# Side-chain swaps in a minibinder against a PTS EIIB type-4 domain protein

The target is a PTS EIIB type-4 domain-containing protein from Bacillota. The site considered here is a largely helical surface bordered by loop and strand residues.

Target sequence: MIKVLRVDDRLLHGQVAQSWTSFYHIDKIFIINDEVENDEFSKVTLNLAKPKNVELLFYELAACRDALLDALENDDRVMVIVENFSDAWQLHEILPTIHSINVGGYRNKSDKEAIVLNRFVILRKEDIEICQRLMNKGVKLEIRQIPAEKEQLIDLSEVRHGTG

Starting sequence of the 87-residue minibinder: GFSAGLMNPGELAEFRAYLKEKALAILRGEEKDASELYELQEIAEDASDDVRVRRRLGDIALGALVEHDRSERTEALRLEMIRVFEQ

This is the structural model for those sequences.
Amino acid sequence: MIKVLRVDDRLLHGQVAQSWTSFYHIDKIFIINDEVENDEFSKVTLNLAKPKNVELLFYELAACRDALLDALENDDRVMVIVENFSDAWQLHEILPTIHSINVGGYRNKSDKEAIVLNRFVILRKEDIEICQRLMNKGVKLEIRQIPAEKEQLIDLSEVRHGTG
Amino acid sequence: GFSAGLMNPGELAEFRAYLKEKALAILRGEEKDASELYELQEIAEDASDDVRVRRRLGDIALGALVEHDRSERTEALRLEMIRVFEQ
């Protein structure tokens, strides 16, 4: 079972690991990221951050399909983490039954046309376009750093259409 | 010190070296107070608009802070982190 798909530009850190794994009783965390899969430093560091009874698994985007499809069919509780909305879009194409994506920290601090949603979430124009495509597919995009927080839905209507 | 905000390449190099020095001091047991390293971690989150740079800086702090807060980690993990940081 895939319990949560999360976008987080830090991937995994202690607060994320503890709160979300406890809330959903996560058995496995999938980090789907080409750079991390090929970097020993990142893998060692992320393995230090994981909870004791959680398995941490790394996949490249091009190699994750079979693991994701298997996770849908087995009883293991899986959390999937990607670093950006482009990767989230690619995963949604593999898993079109996912109707909700959690957004954690994502601060693309480009000086051009960036939109600040809150202190944790800053979107570029291309991120906005991807978020709109996901929402057009019926996907709820909600901002929460931890599960106990109230969901803040991403609302791009004022950005795309202006006020009023 | 260092302040929040985007850093140029020279500033990033100096910040990374300082952050690594402070992280190693915690990992080696030479420093017991992690408060500065927590502050540096927050500064690291805003230091670059390159996600890979921000993540690398964050990971340097993370490794040492996890070991500092250790209740469930082993000596082997501490030594492995020191090995990786010293590369």

On the target, the helical part of the site includes Glu35, Glu40, Phe41, Val44, Thr45, Leu46 and Leu48, and its border includes Asp9, Arg10, Glu83 and Arg107. All structures and binding changes described here are computed, and none is confirmed by measurement. Each mutant is compared with the parent sequence, meaning the best design up to that point. Swaps always refer to binder residues.

Mutant 1. Relative to the parent sequence, Val84Met is predicted to bind worse. The swap replaces a compact, branched side chain in helix 4 with a longer, flexible one. Neither the starting design nor the mutant can be placed reliably on the target, so no contact explains the result. Val84 is kept.

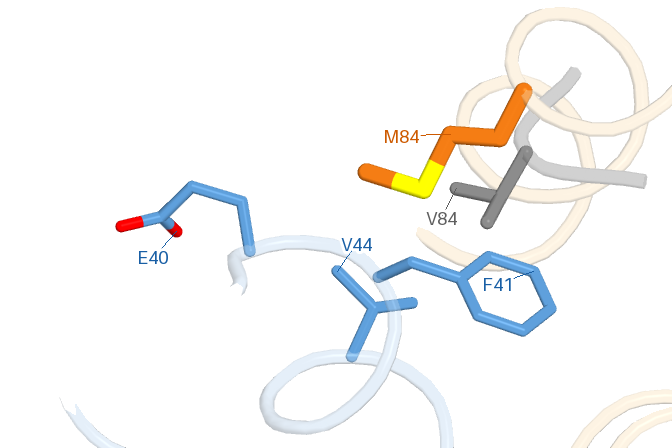
Val84Met is shown with target Glu40, Phe41 and Val44, with the old side chain in gray, the new one in orange and target residues in blue. Throughout, dashed lines are the polar contacts of just the one model drawn; the description keeps to bonds found in a majority of the models.

Mutant 2. With Phe85Val, the binder is expected to be a looser partner for the target. A large aromatic ring in helix 4 gives way to a small aliphatic group. The loss of nonpolar surface may matter, although neither complex is defined well enough to show where. Phe85 stays.

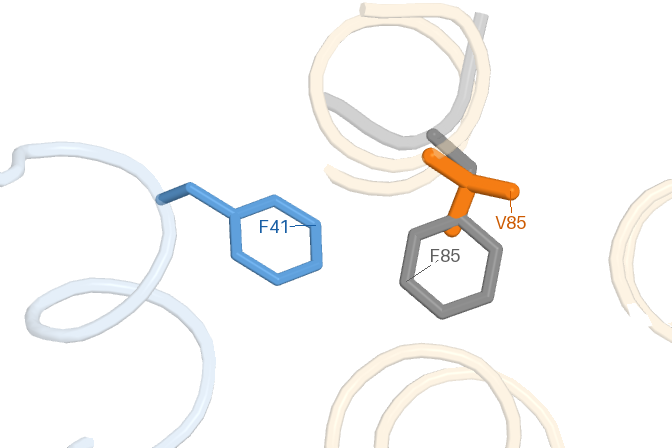
Phe85Val is shown with target Phe41.

Mutant 3. The mutant carrying Glu72Asp and Glu86Leu is predicted to engage the target less strongly than the parent sequence does. One swap shortens an acidic loop residue, and the other makes an acidic position in helix 4 hydrophobic. The binding geometry remains uncertain, and the two effects cannot be separated. The pair is not carried forward.

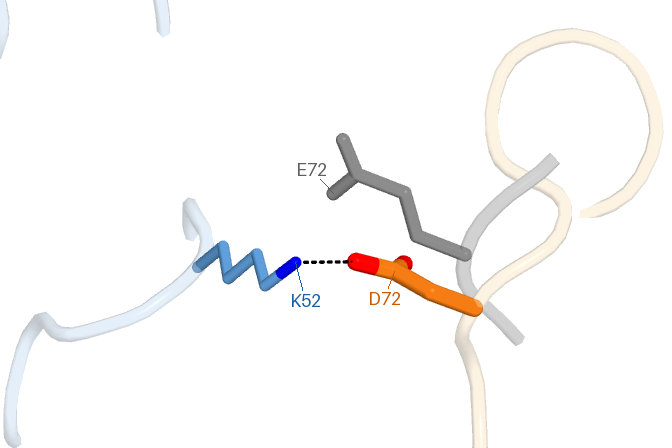
Glu72Asp is shown with target Lys52.

Mutant 4. The computed effect of Arg83Lys is a reduction in binding. This helix 4 swap preserves the positive charge but exchanges a guanidinium group for an amine, which offers fewer hydrogen bonds. There is no dependable model of either complex to show whether that difference is responsible. Arg83 is retained.

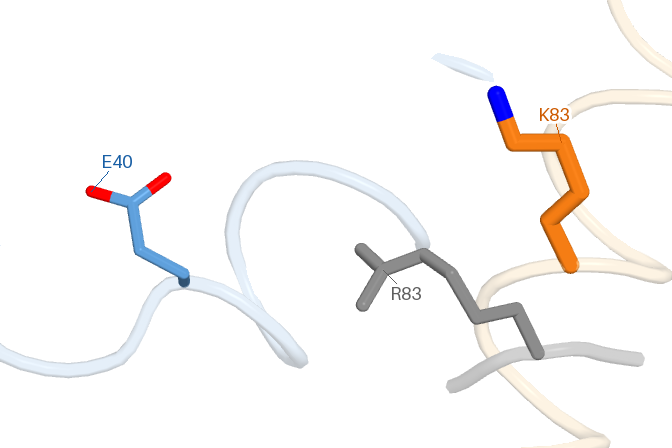
Arg83Lys is shown with target Glu40.

Mutant 5. Compared with the parent sequence, Leu77Trp is predicted to bind worse. The indole ring may be too bulky for this position in helix 4, but that inference rests on chemistry alone, since the binder's placement is unresolved before and after. Leu77 stays.

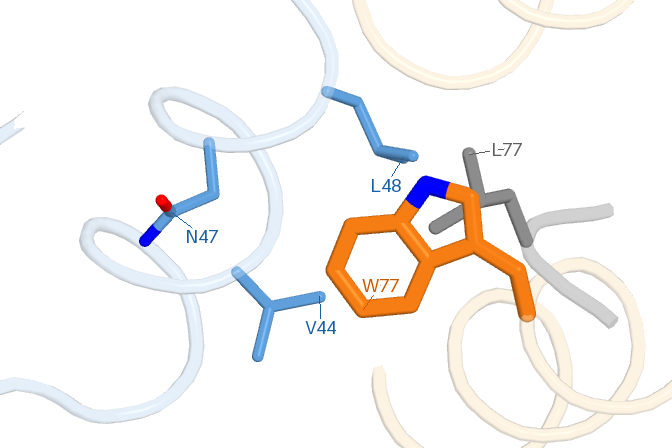
Leu77Trp is shown with target Val44, Asn47 and Leu48.

Mutant 6. Introducing Arg83Gln is expected to give the target a looser partner. Glutamine keeps this helix 4 position polar but removes its charge, and again no contacts can be assigned. Because lysine also falls short, the position may favor the reach or hydrogen bonding of arginine over charge alone. The parent sequence is unchanged.

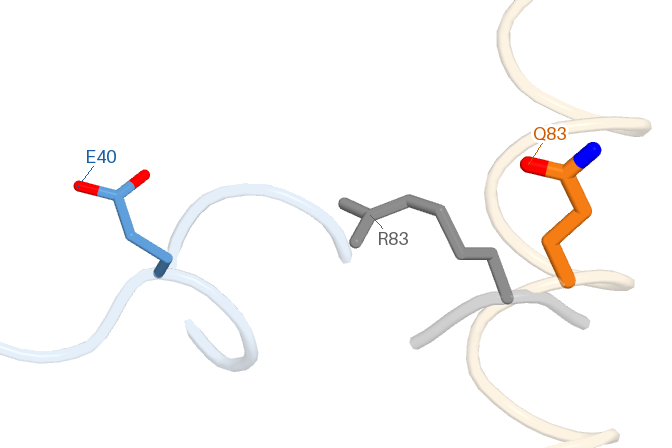
Arg83Gln is shown with target Glu40.

Mutant 7. The Leu77Phe mutant is modelled as engaging the target less strongly than the parent sequence does. It too lacks a settled orientation on the target. Together with the tryptophan result, this suggests that an aromatic ring suits this helix 4 position less well than leucine. The swap is dropped.

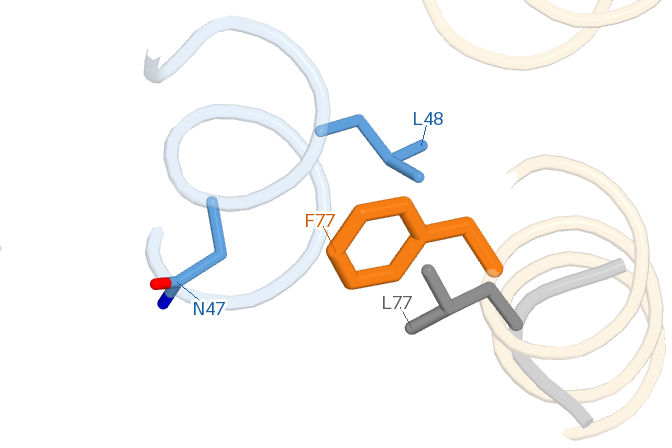
Leu77Phe is shown with target Asn47 and Leu48.

Mutant 8. The predicted effect of Arg54Asp is a reduction in binding. A long, positive side chain in helix 3 becomes a short, negative one that is less favorable in helices. Either property could contribute, and the models are too uncertain to distinguish them. Arg54 is kept.

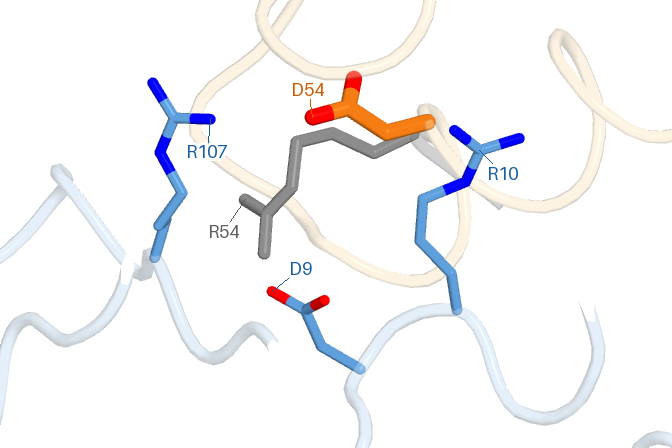
Arg54Asp is shown with target Asp9, Arg10 and Arg107.

Mutant 9. Relative to the parent sequence, Asp59Phe with Glu72Asp is predicted to bind far better. The binder now takes up a well-defined position on the target. Phe59, in helix 3, rests against target Phe41, Ser42, Thr45 and Leu46, whereas the loop residue Asp72 only grazes target Lys52. A phenyl ring plausibly suits this largely nonpolar patch better than a carboxylate, which is costly to remove from water. The contacts thus point toward position 59, although neither swap is tested alone. Both enter the parent sequence.

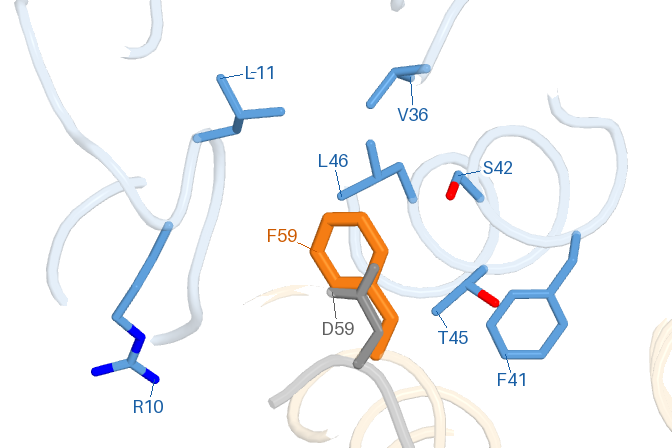
Asp59Phe is shown with target residues including Phe41, Ser42, Thr45 and Leu46.

Mutant 10. With Phe59Trp, the binder is expected to be a looser partner. Tryptophan keeps the contacts with target Ser42, Thr45 and Leu46 and reaches Leu11 and Val36, but loses Phe41. Elsewhere, binder Met81 also leaves target Phe41, while binder Arg73 meets target Leu48. The larger ring may shift the interface in a way that its new contacts do not repay. Phe59 stays.

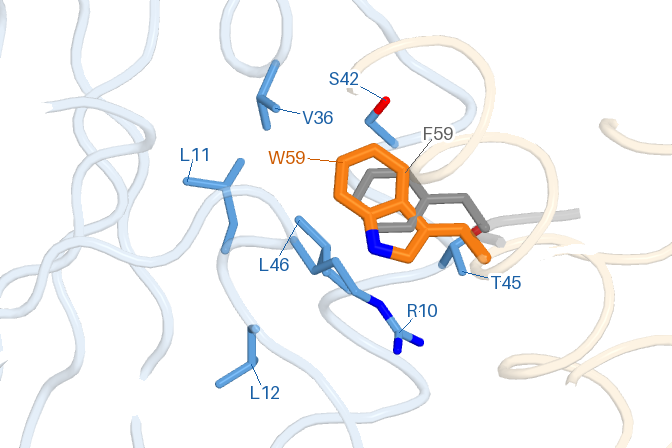
Phe59Trp is shown with target residues including Leu11, Val36, Ser42, Thr45 and Leu46.

Mutant 11. The mutant carrying Asp49Tyr and Arg52Leu is predicted to engage the target far less strongly than the parent sequence does. In the parent, the loop residue Asp49 lies against target Lys109, and Arg52 in helix 3 forms salt bridges with target Glu35 and Glu83. The mutant no longer has a reliable binding geometry. Leucine cannot pair with these acids, which is a likely cause, but the tyrosine may also contribute. Neither swap is kept.

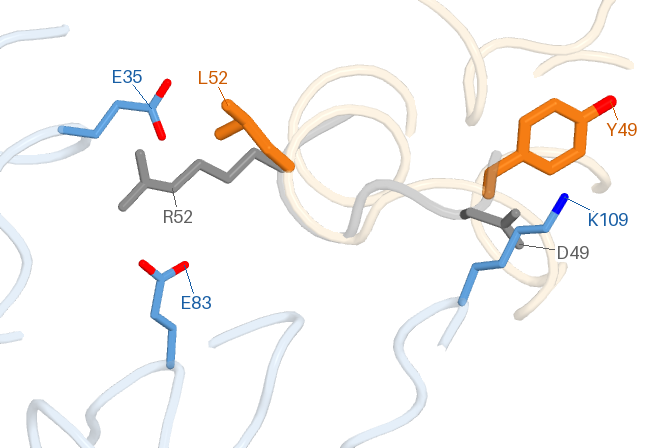
Arg52Leu and Asp49Tyr are shown with target Glu35, Glu83 and Lys109.

Mutant 12. The computed effect of Arg73Ile on binding is roughly neutral. Arg73 sits in a loop and has no consistent partner on the target, whereas isoleucine settles against target Leu48. The two aliphatic side chains are chemically well matched, yet the added contact brings no clear advantage in this background. The parent sequence retains Arg73.

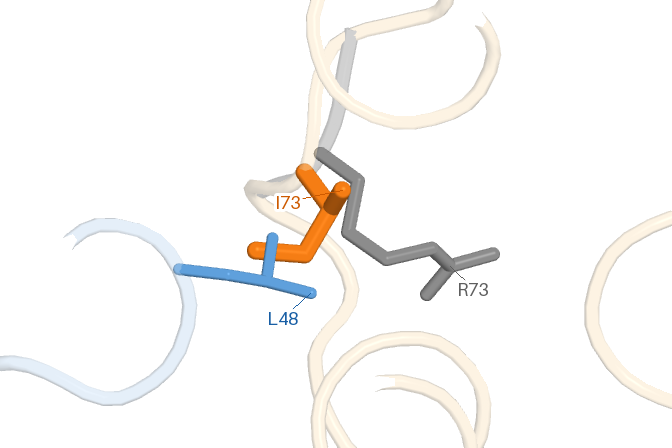
Arg73Ile is shown with target Leu48.

Mutant 13. Compared with the parent sequence, Arg52Thr with Arg55Val is predicted to bind far worse. Both helix 3 arginines form salt bridges with target Glu35 and Glu83. Arg55 also hydrogen-bonds to the backbone of target Asp9 and lies along target Arg10 and Leu11. After the swaps, the binder cannot be placed with confidence. The short, uncharged replacements probably dismantle this network, and their β-branching may also disfavor the helix, but the share of each is unknown. Both arginines are kept.

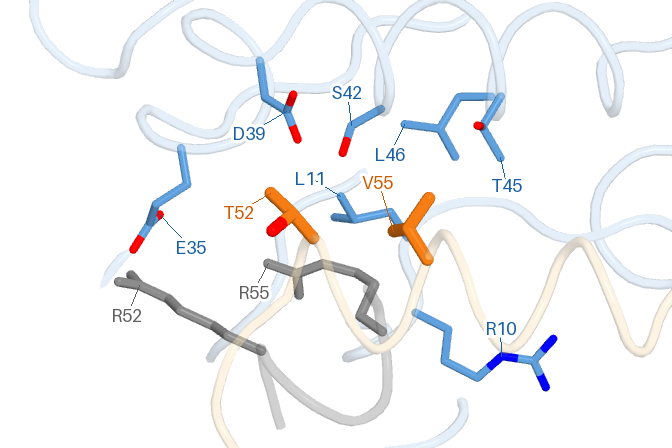
Arg55Val and Arg52Thr are shown with target residues including Arg10, Leu11 and Glu35.

Mutant 14. Introducing Leu77Gln is expected to give the target a tighter partner. Both side chains touch target Leu48 from helix 4. Elsewhere, binder Glu80 is no longer close to the like-charged target Glu40, and binder Phe59 loses contact with target Phe41. Reduced repulsion may help, and a slender, polar side chain may suit the position better than leucine or the aromatic rings tried earlier. The contacts alone do not settle the cause. Gln77 joins the parent sequence.

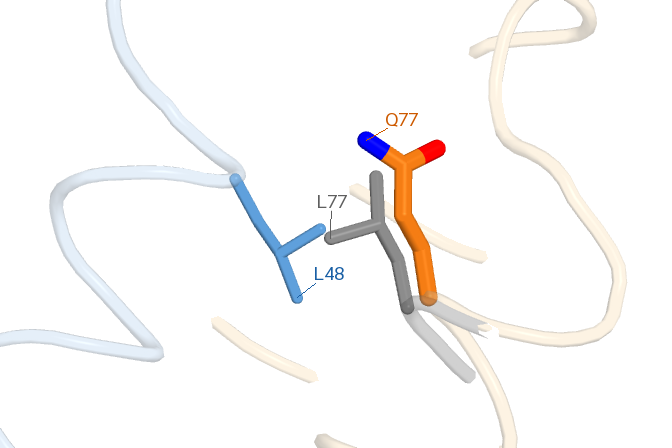
Leu77Gln is shown with target Leu48.

Mutant 15. Arg73Ile, now made alongside Gln77, gives a mutant predicted to engage the target far more strongly than the parent sequence does. In this parent, Arg73 already reaches target Leu48 from its loop. Isoleucine keeps that contact with a wholly nonpolar side chain, while binder Met81 loses contact with target Val44. The same swap is about neutral with Leu77, so its benefit appears to depend on position 77. The two positions may fit together differently around target Leu48, although the contacts do not explain the size of the gain. Ile73 is carried forward.

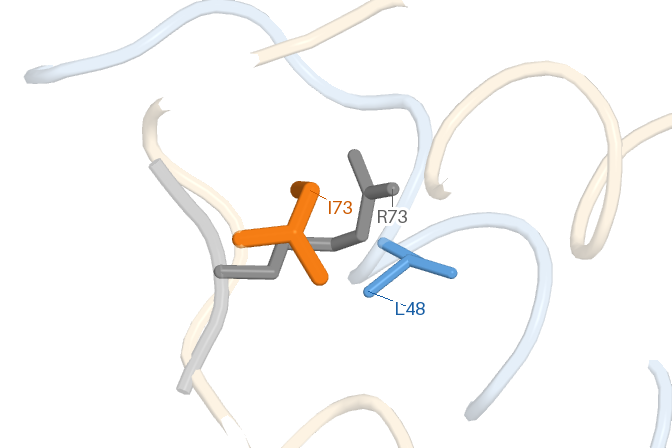
Arg73Ile is shown with target Leu48.

Mutant 16. The predicted effect of Arg52Glu with Phe59Asp is a large reduction in binding. In the parent sequence, Arg52 pairs with target Glu35 and Glu83, and Phe59 rests on target Ser42 and Leu46. With both helix 3 positions acidic, no well-defined complex emerges. Glu52 would presumably repel the target's acids, and Asp59 would bring a charge to a largely nonpolar patch, so either or both could be responsible. Neither swap is adopted.

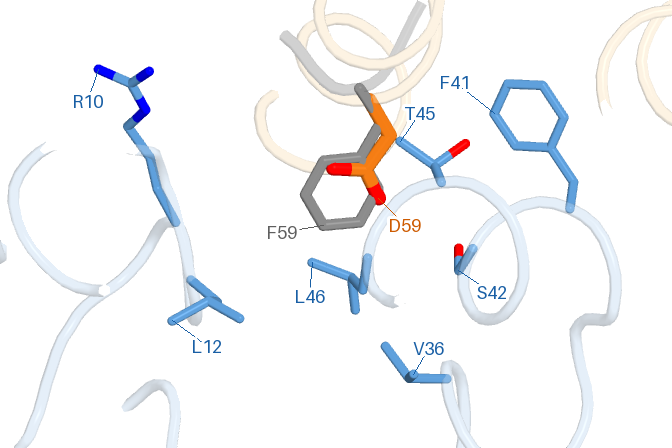
Phe59Asp is shown with target residues including Phe41, Ser42, Thr45 and Leu46.

The best design overall is mutant 15, which differs from the start by Asp59Phe, Glu72Asp, Arg73Ile and Leu77Gln. It is predicted to bind far better than the starting design, and its interface is modelled with confidence.

Final sequence: GFSAGLMNPGELAEFRAYLKEKALAILRGEEKDASELYELQEIAEDASDDVRVRRRLGFIALGALVEHDRSDITEAQRLEMIRVFEQ

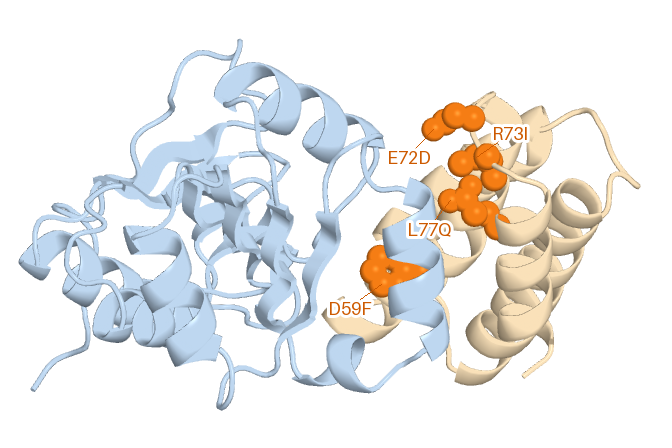
The whole final complex is shown with the target in pale blue, the binder in pale orange and the side chains that differ from the start as orange spheres.

The predictions favor a binder that combines charge pairing with nonpolar packing. Arginines at binder positions 52 and 55 pair with target Glu35 and Glu83. The final model adds salt bridges from binder Glu45, Asp46, Arg54, Arg56 and Arg83 to target Arg10, Arg107, Asp9, Asp39 and Glu40, respectively. Binder Glu80 is again near target Glu40, so that like-charge approach appears tolerable.

For packing, the predictions favor phenylalanine at binder position 59, against target Ser42 and Leu46. Binder Ile60, Met81, Val84 and Phe85 surround target Phe41, while binder Leu62 and Val66 together cover target Thr45, Leu48 and Ala49. Binder Arg70 hydrogen-bonds to the backbone of target Leu48 and Lys50, and the side chain of Leu48 is best met by binder Ile73 and Gln77 in combination.

The predictions disfavor tryptophan at binder position 59 and, most strongly, the paired swaps that remove Arg52 along with Asp49, Arg55 or Phe59. On evidence from the poorly defined starting complex, they also argue against aspartate at 54, aromatic rings at 77, lysine or glutamine at 83, methionine at 84 and valine at 85.